Q: One isoleucine of the target meets both of the binder's first two helices. What are these proteins?

A: The target is a conserved domain protein from Bacillota, possibly one domain of it, and its partner is a 72-residue minibinder. All structures and outcomes here are a model's predictions, plausible but not verified by measurement.

Q: So we begin with this target: MAKSELLLQQEALQEEASEVADELRLYELLSQAGEPVRVGSSALGLMVWRDLDMTVKCSRLNQPLTAQIASELMLHAGVRELKFINDTGVYNTDPLYPDGLYIGLKYISERGKEWALDIWFVDEPEKQPDLKHIITMPERLTQERREAILRIKKSLGKPS

And this binder: MSEEEKKIMGTLITILVKKAVKLAPDVLKGLSDEEKIEMMAGIFWLKYKKPLNDEQKEEALKIIDETLKEMQ

Here is the predicted structure of the unmutated complex.
């Protein structure tokens, strides 16, 4: 059975995502702070855009270590932007989210394509919505449902 | 959640649901209520990085059912 064009594009984006992670030595660098887990569209097999989402499960949030990792990332060739957000304590105003530290990247891959990377560091992983979604969604994702989700996501436009 | 945030979330939920019904009505008709909610909440999270609360999940389900009925 031939796969739809959107499913083939999703598979190609998965291969590119793996290349981006390798180019940045992403798992090696993030492992300094905790256990890196792929989340979001890449983890769910639902990629439409060049976005790579990661959650690092930490035993304890460590902002100096996170800042060191951010500095190593921004020294890689192709990293055009880096954004850091402290969303802990008084800065975390939404009870639906755990405290977290965030690194966002805009990265031009070796293929010359722009990627957006969203990396959250959390020490209360049971409260992180993106970790819940990768456990609950895959059990219900048939090929037909994947195709529907890909069509819907494409129509909504690129995530902000 | 402020009243402004609720209004924005409601608008975004409506946009998502109406696009989903337009693009995949037969898939949605084949889902249970729980599965419809899970699909909309999942897509909403992937697009907006915001979870839906219970009231918003019920809102999404009502809009799905209303929009599917209008297509008949």
């Amino acid at each position: 059975m031939a796969k739809s064009e959107l499913l083939l594009q999703q598979e190609a984006l998965q291969e590119e995502a793996s290349e981006v992670a390798d180019e940045l030595r992403l798992y090696e660098l993030l492992s300094q702070a905790g256990e890196p887990v792929r989340v979001g569209s890449s983890a769910l097999g639902l990629m439409v855009w060049r976005d790579l989402d990661m959650t690092v499960k930490c035993s304890r949030l460590n902002q100096p270590l996170t800042a060191q990792i951010a500095s190593e990332l921004m020294l890689h060739a192709g990293v055009r932007e880096l954004k850091f957000i402290n969303d802990t304590g008084v800065y975390n105003t939404d009870p639906l989210y755990p405290d977290g530290l965030y690194i966002g990247l805009k990265y031009i891959s070796e293929r010359g394509k722009e990627w957006a990377l969203d990396i959250w560091f959390v020490d209360e992983p049971e409260k992180q919505p993106d970790l819940k979604h990768i456990i609950t969604m895959p059990e219900r994702l048939t090929q037909e449902r994947r195709e529907a989700i890909l069509r819907i996501k494409k129509s909504l436009g690129k995530p902000s | 959640m402020s009243e402004e945030e609720k209004k924005i979330m409601g608008t975004l939920i409506t946009i998502l649901v109406k696009k989903a019904v337009k693009l995949a009505p037969d898939v949605l008709k084949g889902l249970s209520d729980e599965e419809k909610i899970e699909m909309m909440a999942g897509i909403f999270w992937l697009k907006y990085k915001k979870p839906l609360n219970d009231e918003q999940k019920e809102e999404a389900l009502k809009i799905i059912d209303e929009t599917l009925k209008e297509m008949q």

Where does that isoleucine sit?

A: Ile152 lies on a target helix with Ala148, Ile149 and Leu156, forming a nonpolar strip. Each step is compared with the parent sequence, the best design so far. Replaced residues are the binder's, and the residues they touch are the target's.

Q: What does K19V+K47V do?

A: Lys19, in helix 1, rests against Ser155 and Leu156. Lys47, in helix 2, touches Leu156 and hydrogen-bonds to the backbone from there to Lys158. Computed binding goes up, and this becomes the parent sequence. Val19 meets Ile152 and Leu156, while Val47 meets Lys153, Leu156 and Pro159. Compact nonpolar groups probably suit this strip better than lysines.

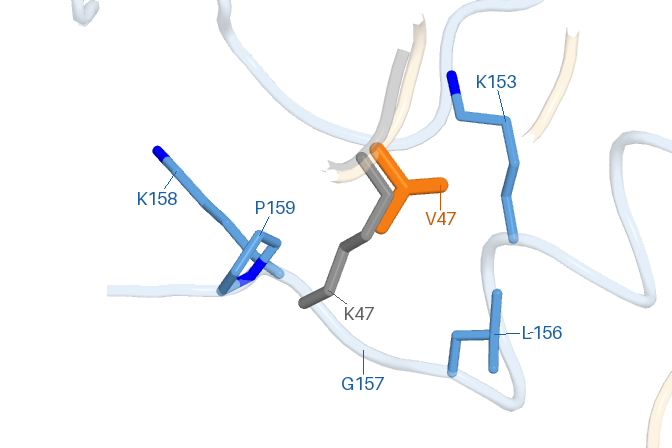
K47V beside target Lys153 and Leu156 through Pro159, with the old side chain gray, the new one orange and target residues blue. These views use one predicted model apiece and draw its polar contacts as dashes; the description keeps to bonds found in a majority of the models.

Q: And E38S+K50V?

A: Glu38, in helix 2, forms a salt bridge with Arg140, and loop residue Lys50 grazes Tyr97. The prediction hardly moves, so the parent sequence stays. Both new residues only brush those partners, suggesting the bridge is dispensable.

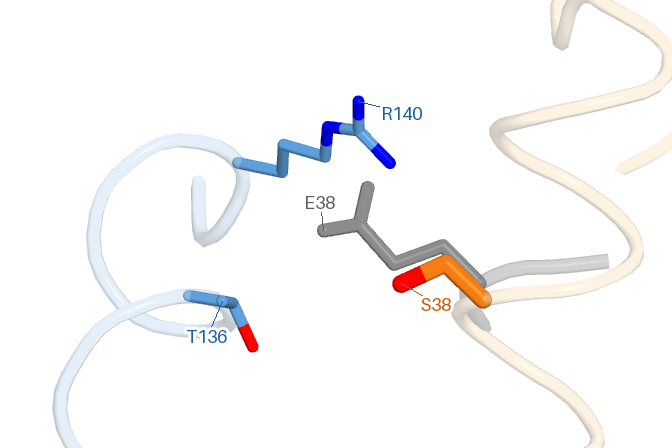
E38S near target Thr136 and Arg140.

Q: What about A24H+P51E?

A: Both are loop positions: Ala24 skims Ala148 and Arg151, and Pro51 lies against Leu96, Tyr97 and Pro129. The pair comes out ahead in the prediction and is carried forward. His24 lies against Arg151 and Ile152 and hydrogen-bonds to Ser155. Glu51 keeps proline's neighbors, adding a salt bridge to Lys132, a hydrogen bond to His133 and a backbone bond to Tyr97. Either set of polar contacts could explain the gain.

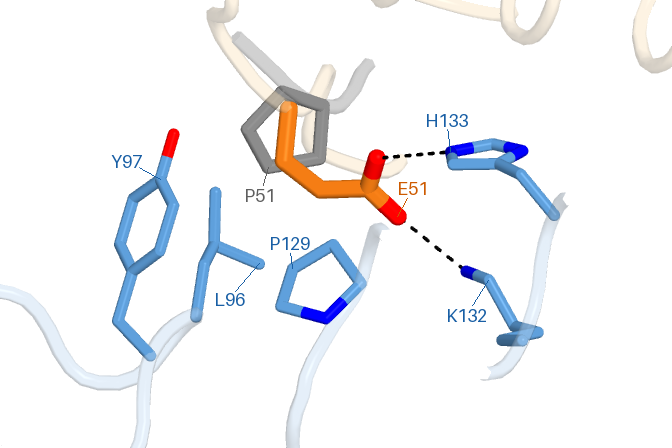
P51E among target Leu96, Tyr97, Pro129, Lys132 and His133.

Q: How does V19A+V27R fare?

A: Val19 covers Ile152 and Leu156. Val27, in a loop, sits against Ala148, Ile149 and Ile152, its backbone bonded to Arg145. Computed binding goes down sharply. Ala19 retains only Leu156, and Arg27 scarcely reaches Glu144 and Ala148, so lost nonpolar packing is the likely cost.

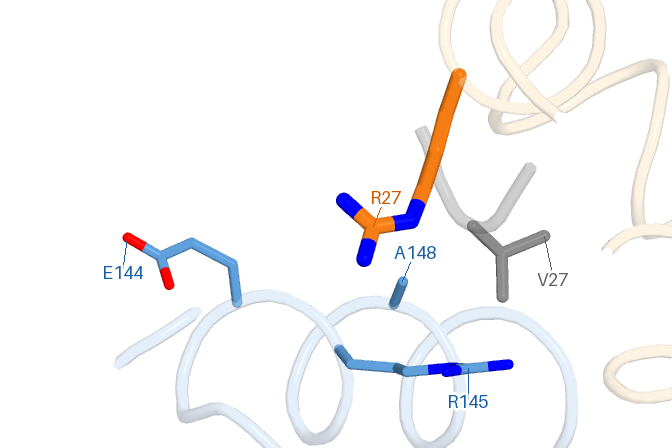
V27R near target Glu144, Arg145 and Ala148, with the old binder laid onto the new pose.

Q: What happens with L16K+K29F?

A: Leu16, in helix 1, brushes Ile152 and Leu156, while loop residue Lys29 bonds to Arg145 through its backbone. This comes out far behind in the prediction. Phe29 keeps that bond and Lys16 still grazes Leu156, but binder Val19 loses Ile152. The local contacts do not explain so large a drop.

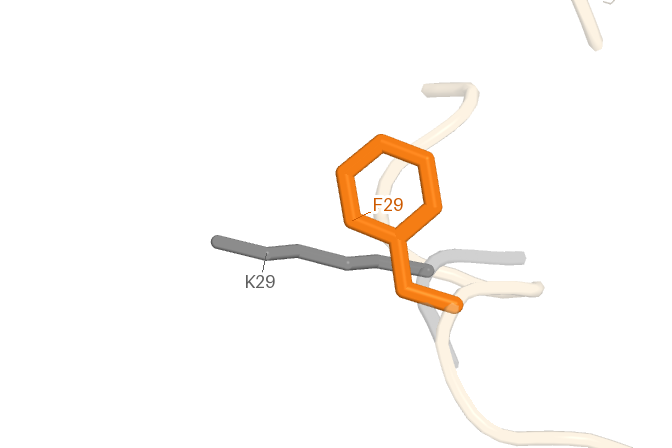
K29F, with no target residue close enough to draw.

Q: And V19T+E51W?

A: Val19 touches Ile152 and Leu156, and Glu51 has its links to Lys132 and His133. Computed binding goes down. Thr19 loses Ile152. Trp51 lies against Tyr97, Pro129, Asp130 and His133, but without the salt bridge or the hydrogen bond to His133. Added bulk apparently cannot offset these losses.

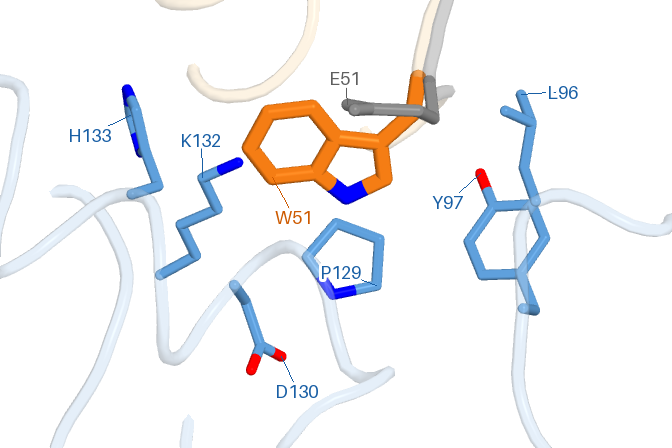
E51W beside target Tyr97, Pro129, Asp130, Lys132 and His133.

Q: What does A20G+G42D do?

A: Ala20, in helix 1, skims Ile152, and Gly42, in helix 2, skims His133 and Met137. The variant comes out far behind, with no reliable predicted placement. Glycine may loosen helix 1, or aspartate may crowd a close approach to the target.

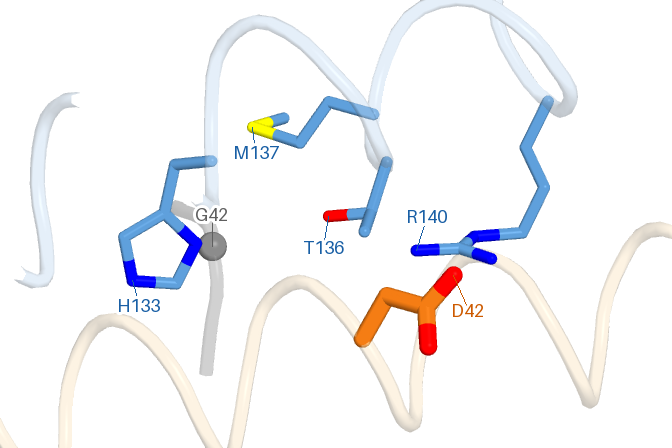
G42D laid onto the earlier pose, near target His133, Thr136, Met137 and Arg140.

Q: What about E35K+V47E?

A: Glu35, in helix 2, rests on Arg140, and Val47 on Leu156 and Pro159. The parent sequence stays ahead in the prediction. Lys35 puts a positive charge beside Arg140, and Glu47 keeps Leu156 but loses Pro159. Repulsion and poorer packing may both contribute.

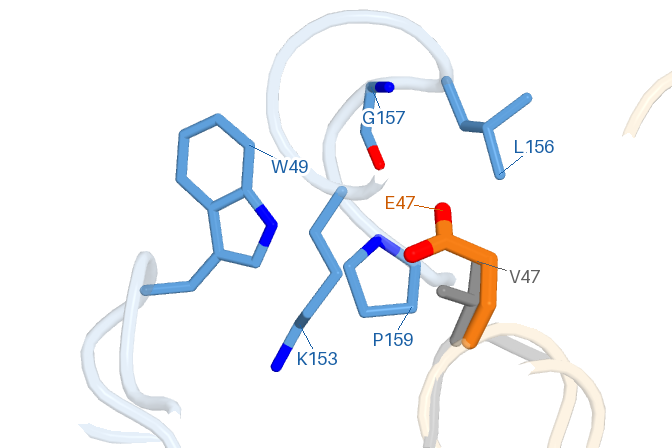
V47E near target Trp49, Lys153, Leu156 and Pro159.

Q: How does H24V+L31M compare?

A: His24 contacts Arg151, Ile152 and Ser155, while loop residue Leu31 leans on Arg145. Computed binding holds about level, and neither replacement is kept. Val24 meets Ala148, and Met31 still touches Arg145. Binder Leu23 picks up Arg151 and Ile152, perhaps compensating for the histidine.

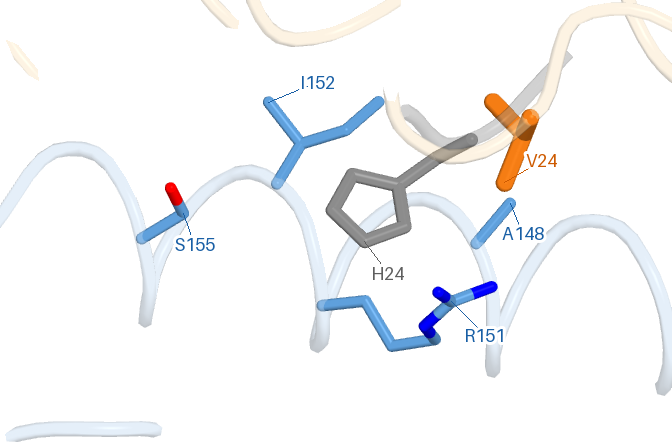
H24V near target Ala148, Arg151, Ile152 and Ser155.

Q: And V27T+E38K?

A: Val27 sits against Ala148, Ile149 and Ile152, while Glu38 now only grazes Arg140. Computed binding goes down steeply. Thr27 retains just Ala148, and Lys38 finds no lasting partner. Threonine is about valine's size, so its polarity may be the problem, though lysine near Arg140 could also hurt.

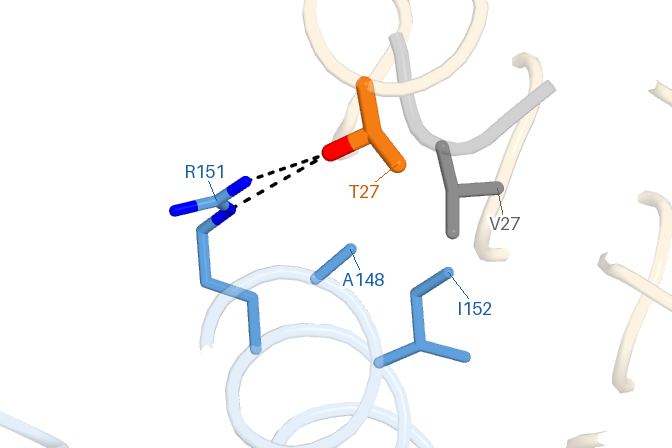
V27T near target Ala148, Arg151 and Ile152, with the old binder laid onto the new pose.

Q: What happens with E38D+I43K?

A: Glu38 grazes Arg140, and Ile43, in helix 2, nestles against Ile149 and Ile152. The pair comes out far behind in the prediction, with no trustworthy binding position. Burying lysine against isoleucines seems a likelier cause than shortening a peripheral acid, though the two are not separated.

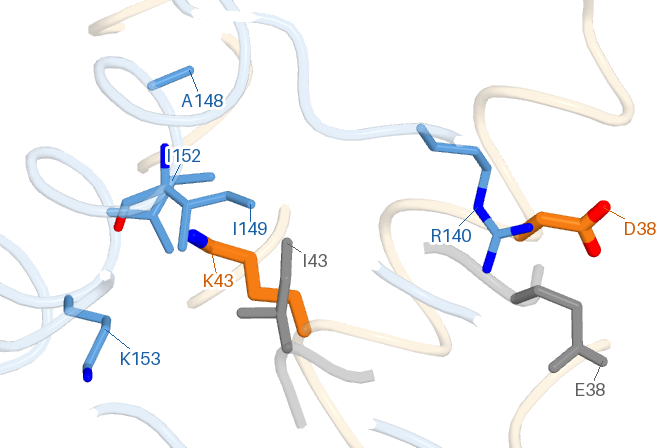
I43K+E38D laid onto the earlier pose, near target Arg140, Ile149, Ile152 and Lys153.

Q: What does I15V+K49L do?

A: Ile15, in helix 1, brushes Leu156, and loop residue Lys49 forms salt bridges with Asp53 and Asp118. There is a large fall in computed binding. Val15 still brushes Leu156, but Leu49 merely grazes His133. Leaving the aspartates without their positive partner is the probable cost.

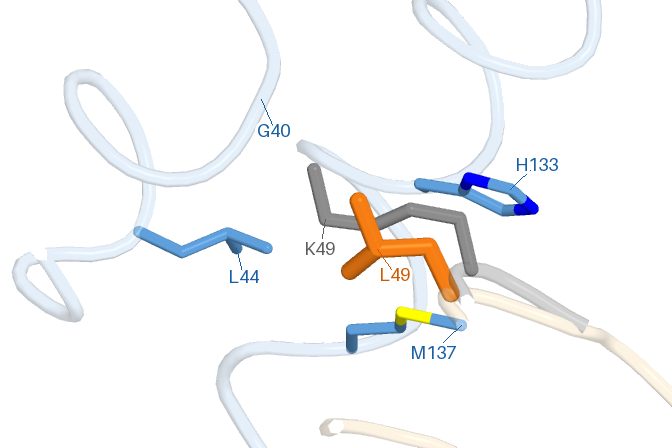
K49L near target Gly40, Leu44, His133 and Met137, with the old binder laid onto the new pose.

Q: And V19I+L46R?

A: Val19 touches Ile152 and Leu156, while the binder's Leu46, in helix 2, fits against Gly40, Leu44 and Met137. This comes out far behind, and the predicted arrangement becomes uncertain. A long, charged arginine plausibly disrupts that nonpolar pocket, though the larger Ile19 may contribute.

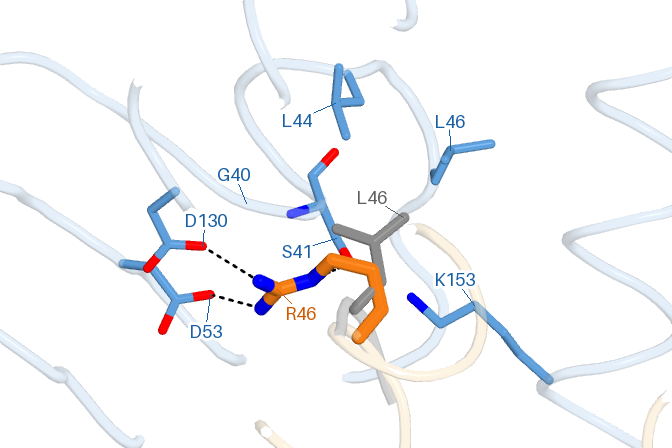
L46R near target Gly40, Ser41, Leu44, Asp53, Asp130 and Lys153.

Q: What about H24Y+V47M?

A: His24 meets Arg151, Ile152 and Ser155, and Val47 meets Leu156 and Pro159. The prediction is roughly a tie, leaving the parent sequence in place. Tyr24 keeps the same neighbors without the hydrogen bond, and Met47 also reaches Trp49 and Lys153. Binder Val19 and Ile43 lose some packing, which may cancel any gain.

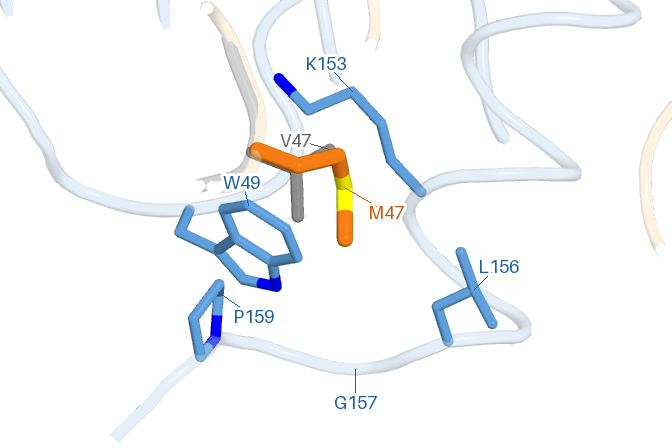
V47M beside target Trp49, Lys153, Leu156 and Pro159.

Q: How does D26Y+V27L fare?

A: Loop residue Asp26 skims Arg145, and Val27 sits on the nonpolar strip. Computed binding is essentially unchanged, so neither is adopted. Tyr26 rests on Glu144, while Leu27 touches Arg145, Ala148 and Ile149 and preserves the backbone bond. Position 27 seems to accept another nonpolar side chain.

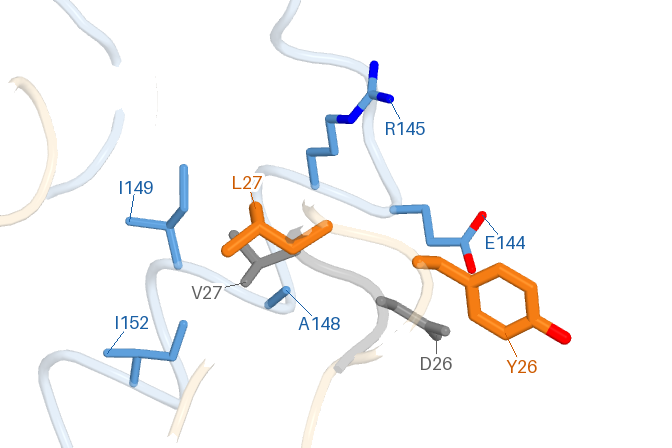
V27L+D26Y near target Glu144, Arg145, Ala148, Ile149 and Ile152.

Q: And M39W+V47L?

A: Met39, in helix 2, leans on Arg140, and Val47 on Leu156 and Pro159. The variant comes out behind in the prediction. Trp39 spreads across Met137, Arg140, Leu141, Arg145 and Ile149, but Leu47 touches only Lys153, and binder Val19 loses Leu156. Uncovering Leu156 may outweigh the tryptophan's wider reach.

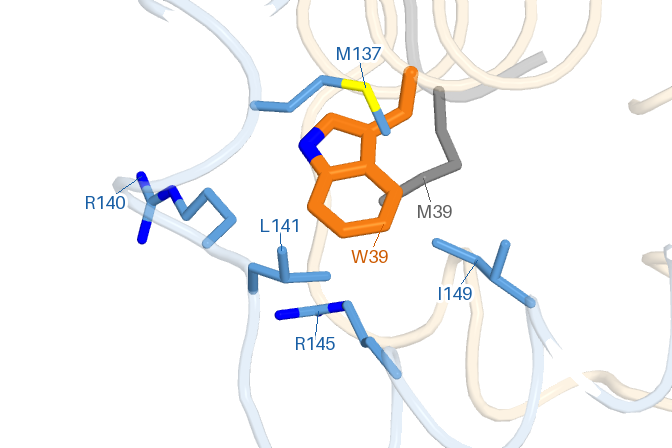
M39W among target Met137, Arg140, Leu141, Arg145 and Ile149.

Q: What happens with L16I+A41F?

A: Leu16 brushes Ile152 and Leu156, and Ala41, in helix 2, brushes His133. Computed binding goes down a long way. Ile16 presses on Leu156 and Phe41 on His133, but the binder shifts, taking its Val19 off Ile152 and its Val27 off Ile149. The bulky ring may be levering it out of place.

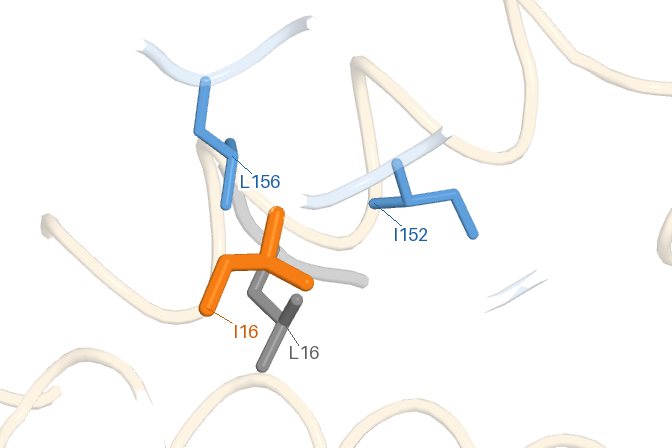
L16I beside target Ile152 and Leu156.

Q: What does L31N+I43L do?

A: Leu31 leans on Arg145, and Ile43 on Ile149 and Ile152. The pair lands behind in the prediction. Leu43 keeps both partners, but Asn31 hardly reaches Arg145, and binder Val27 loses its backbone bond there. The loop may need nonpolar support, though leucine's different shape could also matter.

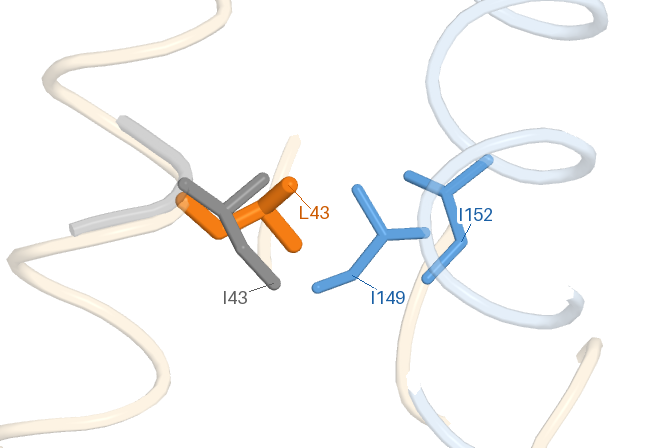
I43L against target Ile149 and Ile152.

Q: And E35D+K50H?

A: Glu35 rests on Arg140, and Lys50 grazes Tyr97. Computed binding stays about the same, and so does the parent sequence. Asp35 forms a salt bridge with Arg140, while His50 remains peripheral. An exposed bridge probably adds little here.

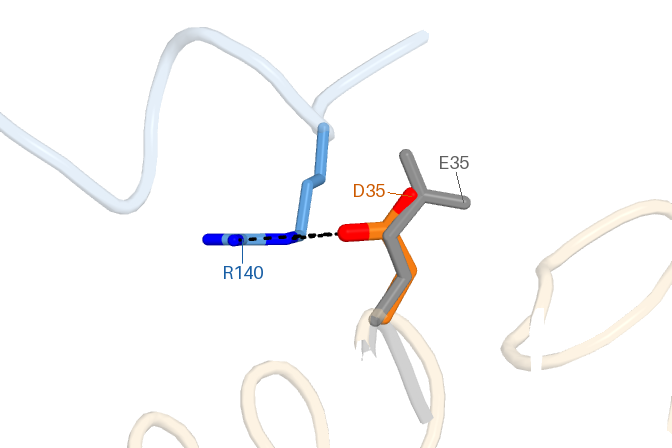
E35D beside target Arg140.

Q: Which design is best overall?

A: The one carrying K19V+A24H+V47 in place of lysine and glutamate at 51, that is, K19V+A24H+K47V+P51E. It comes out far ahead of the start in the prediction, with a confidently modelled interface: MSEEEKKIMGTLITILVKVAVKLHPDVLKGLSDEEKIEMMAGIFWLVYKKELNDEQKEEALKIIDETLKEMQ

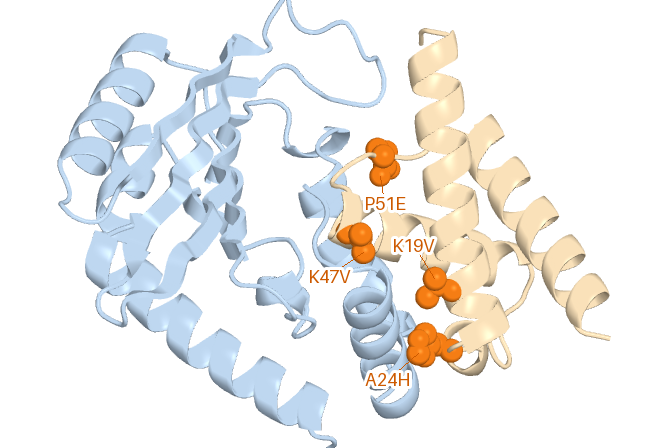
The whole final complex, target pale blue and binder pale orange, with side chains that differ from the start as orange spheres.

Q: What does this target want from a binder?

A: The predictions favor nonpolar side chains along the target's Ala148, Ile149, Ile152, Leu156 and Pro159: valine at binder position 19, valine or leucine at 27, isoleucine at 43, and valine or methionine at 47. They favor the binder's Leu46 against target Leu44 and Met137, and its Leu31 or Met31 against Arg145. Binder Trp45, never varied, covers target Pro129, Asp130 and His133.

Charge appears most useful where binder Lys49 meets target Asp53 and Asp118, and binder Glu51 meets target Lys132 and His133. Binder positions 24 and 50 look tolerant.

The predictions argue against charged or polar groups on the nonpolar patches, positive charge beside target Arg140, and larger side chains at binder positions 41 and 42. Because replacements come in pairs, each single-position preference remains an inference.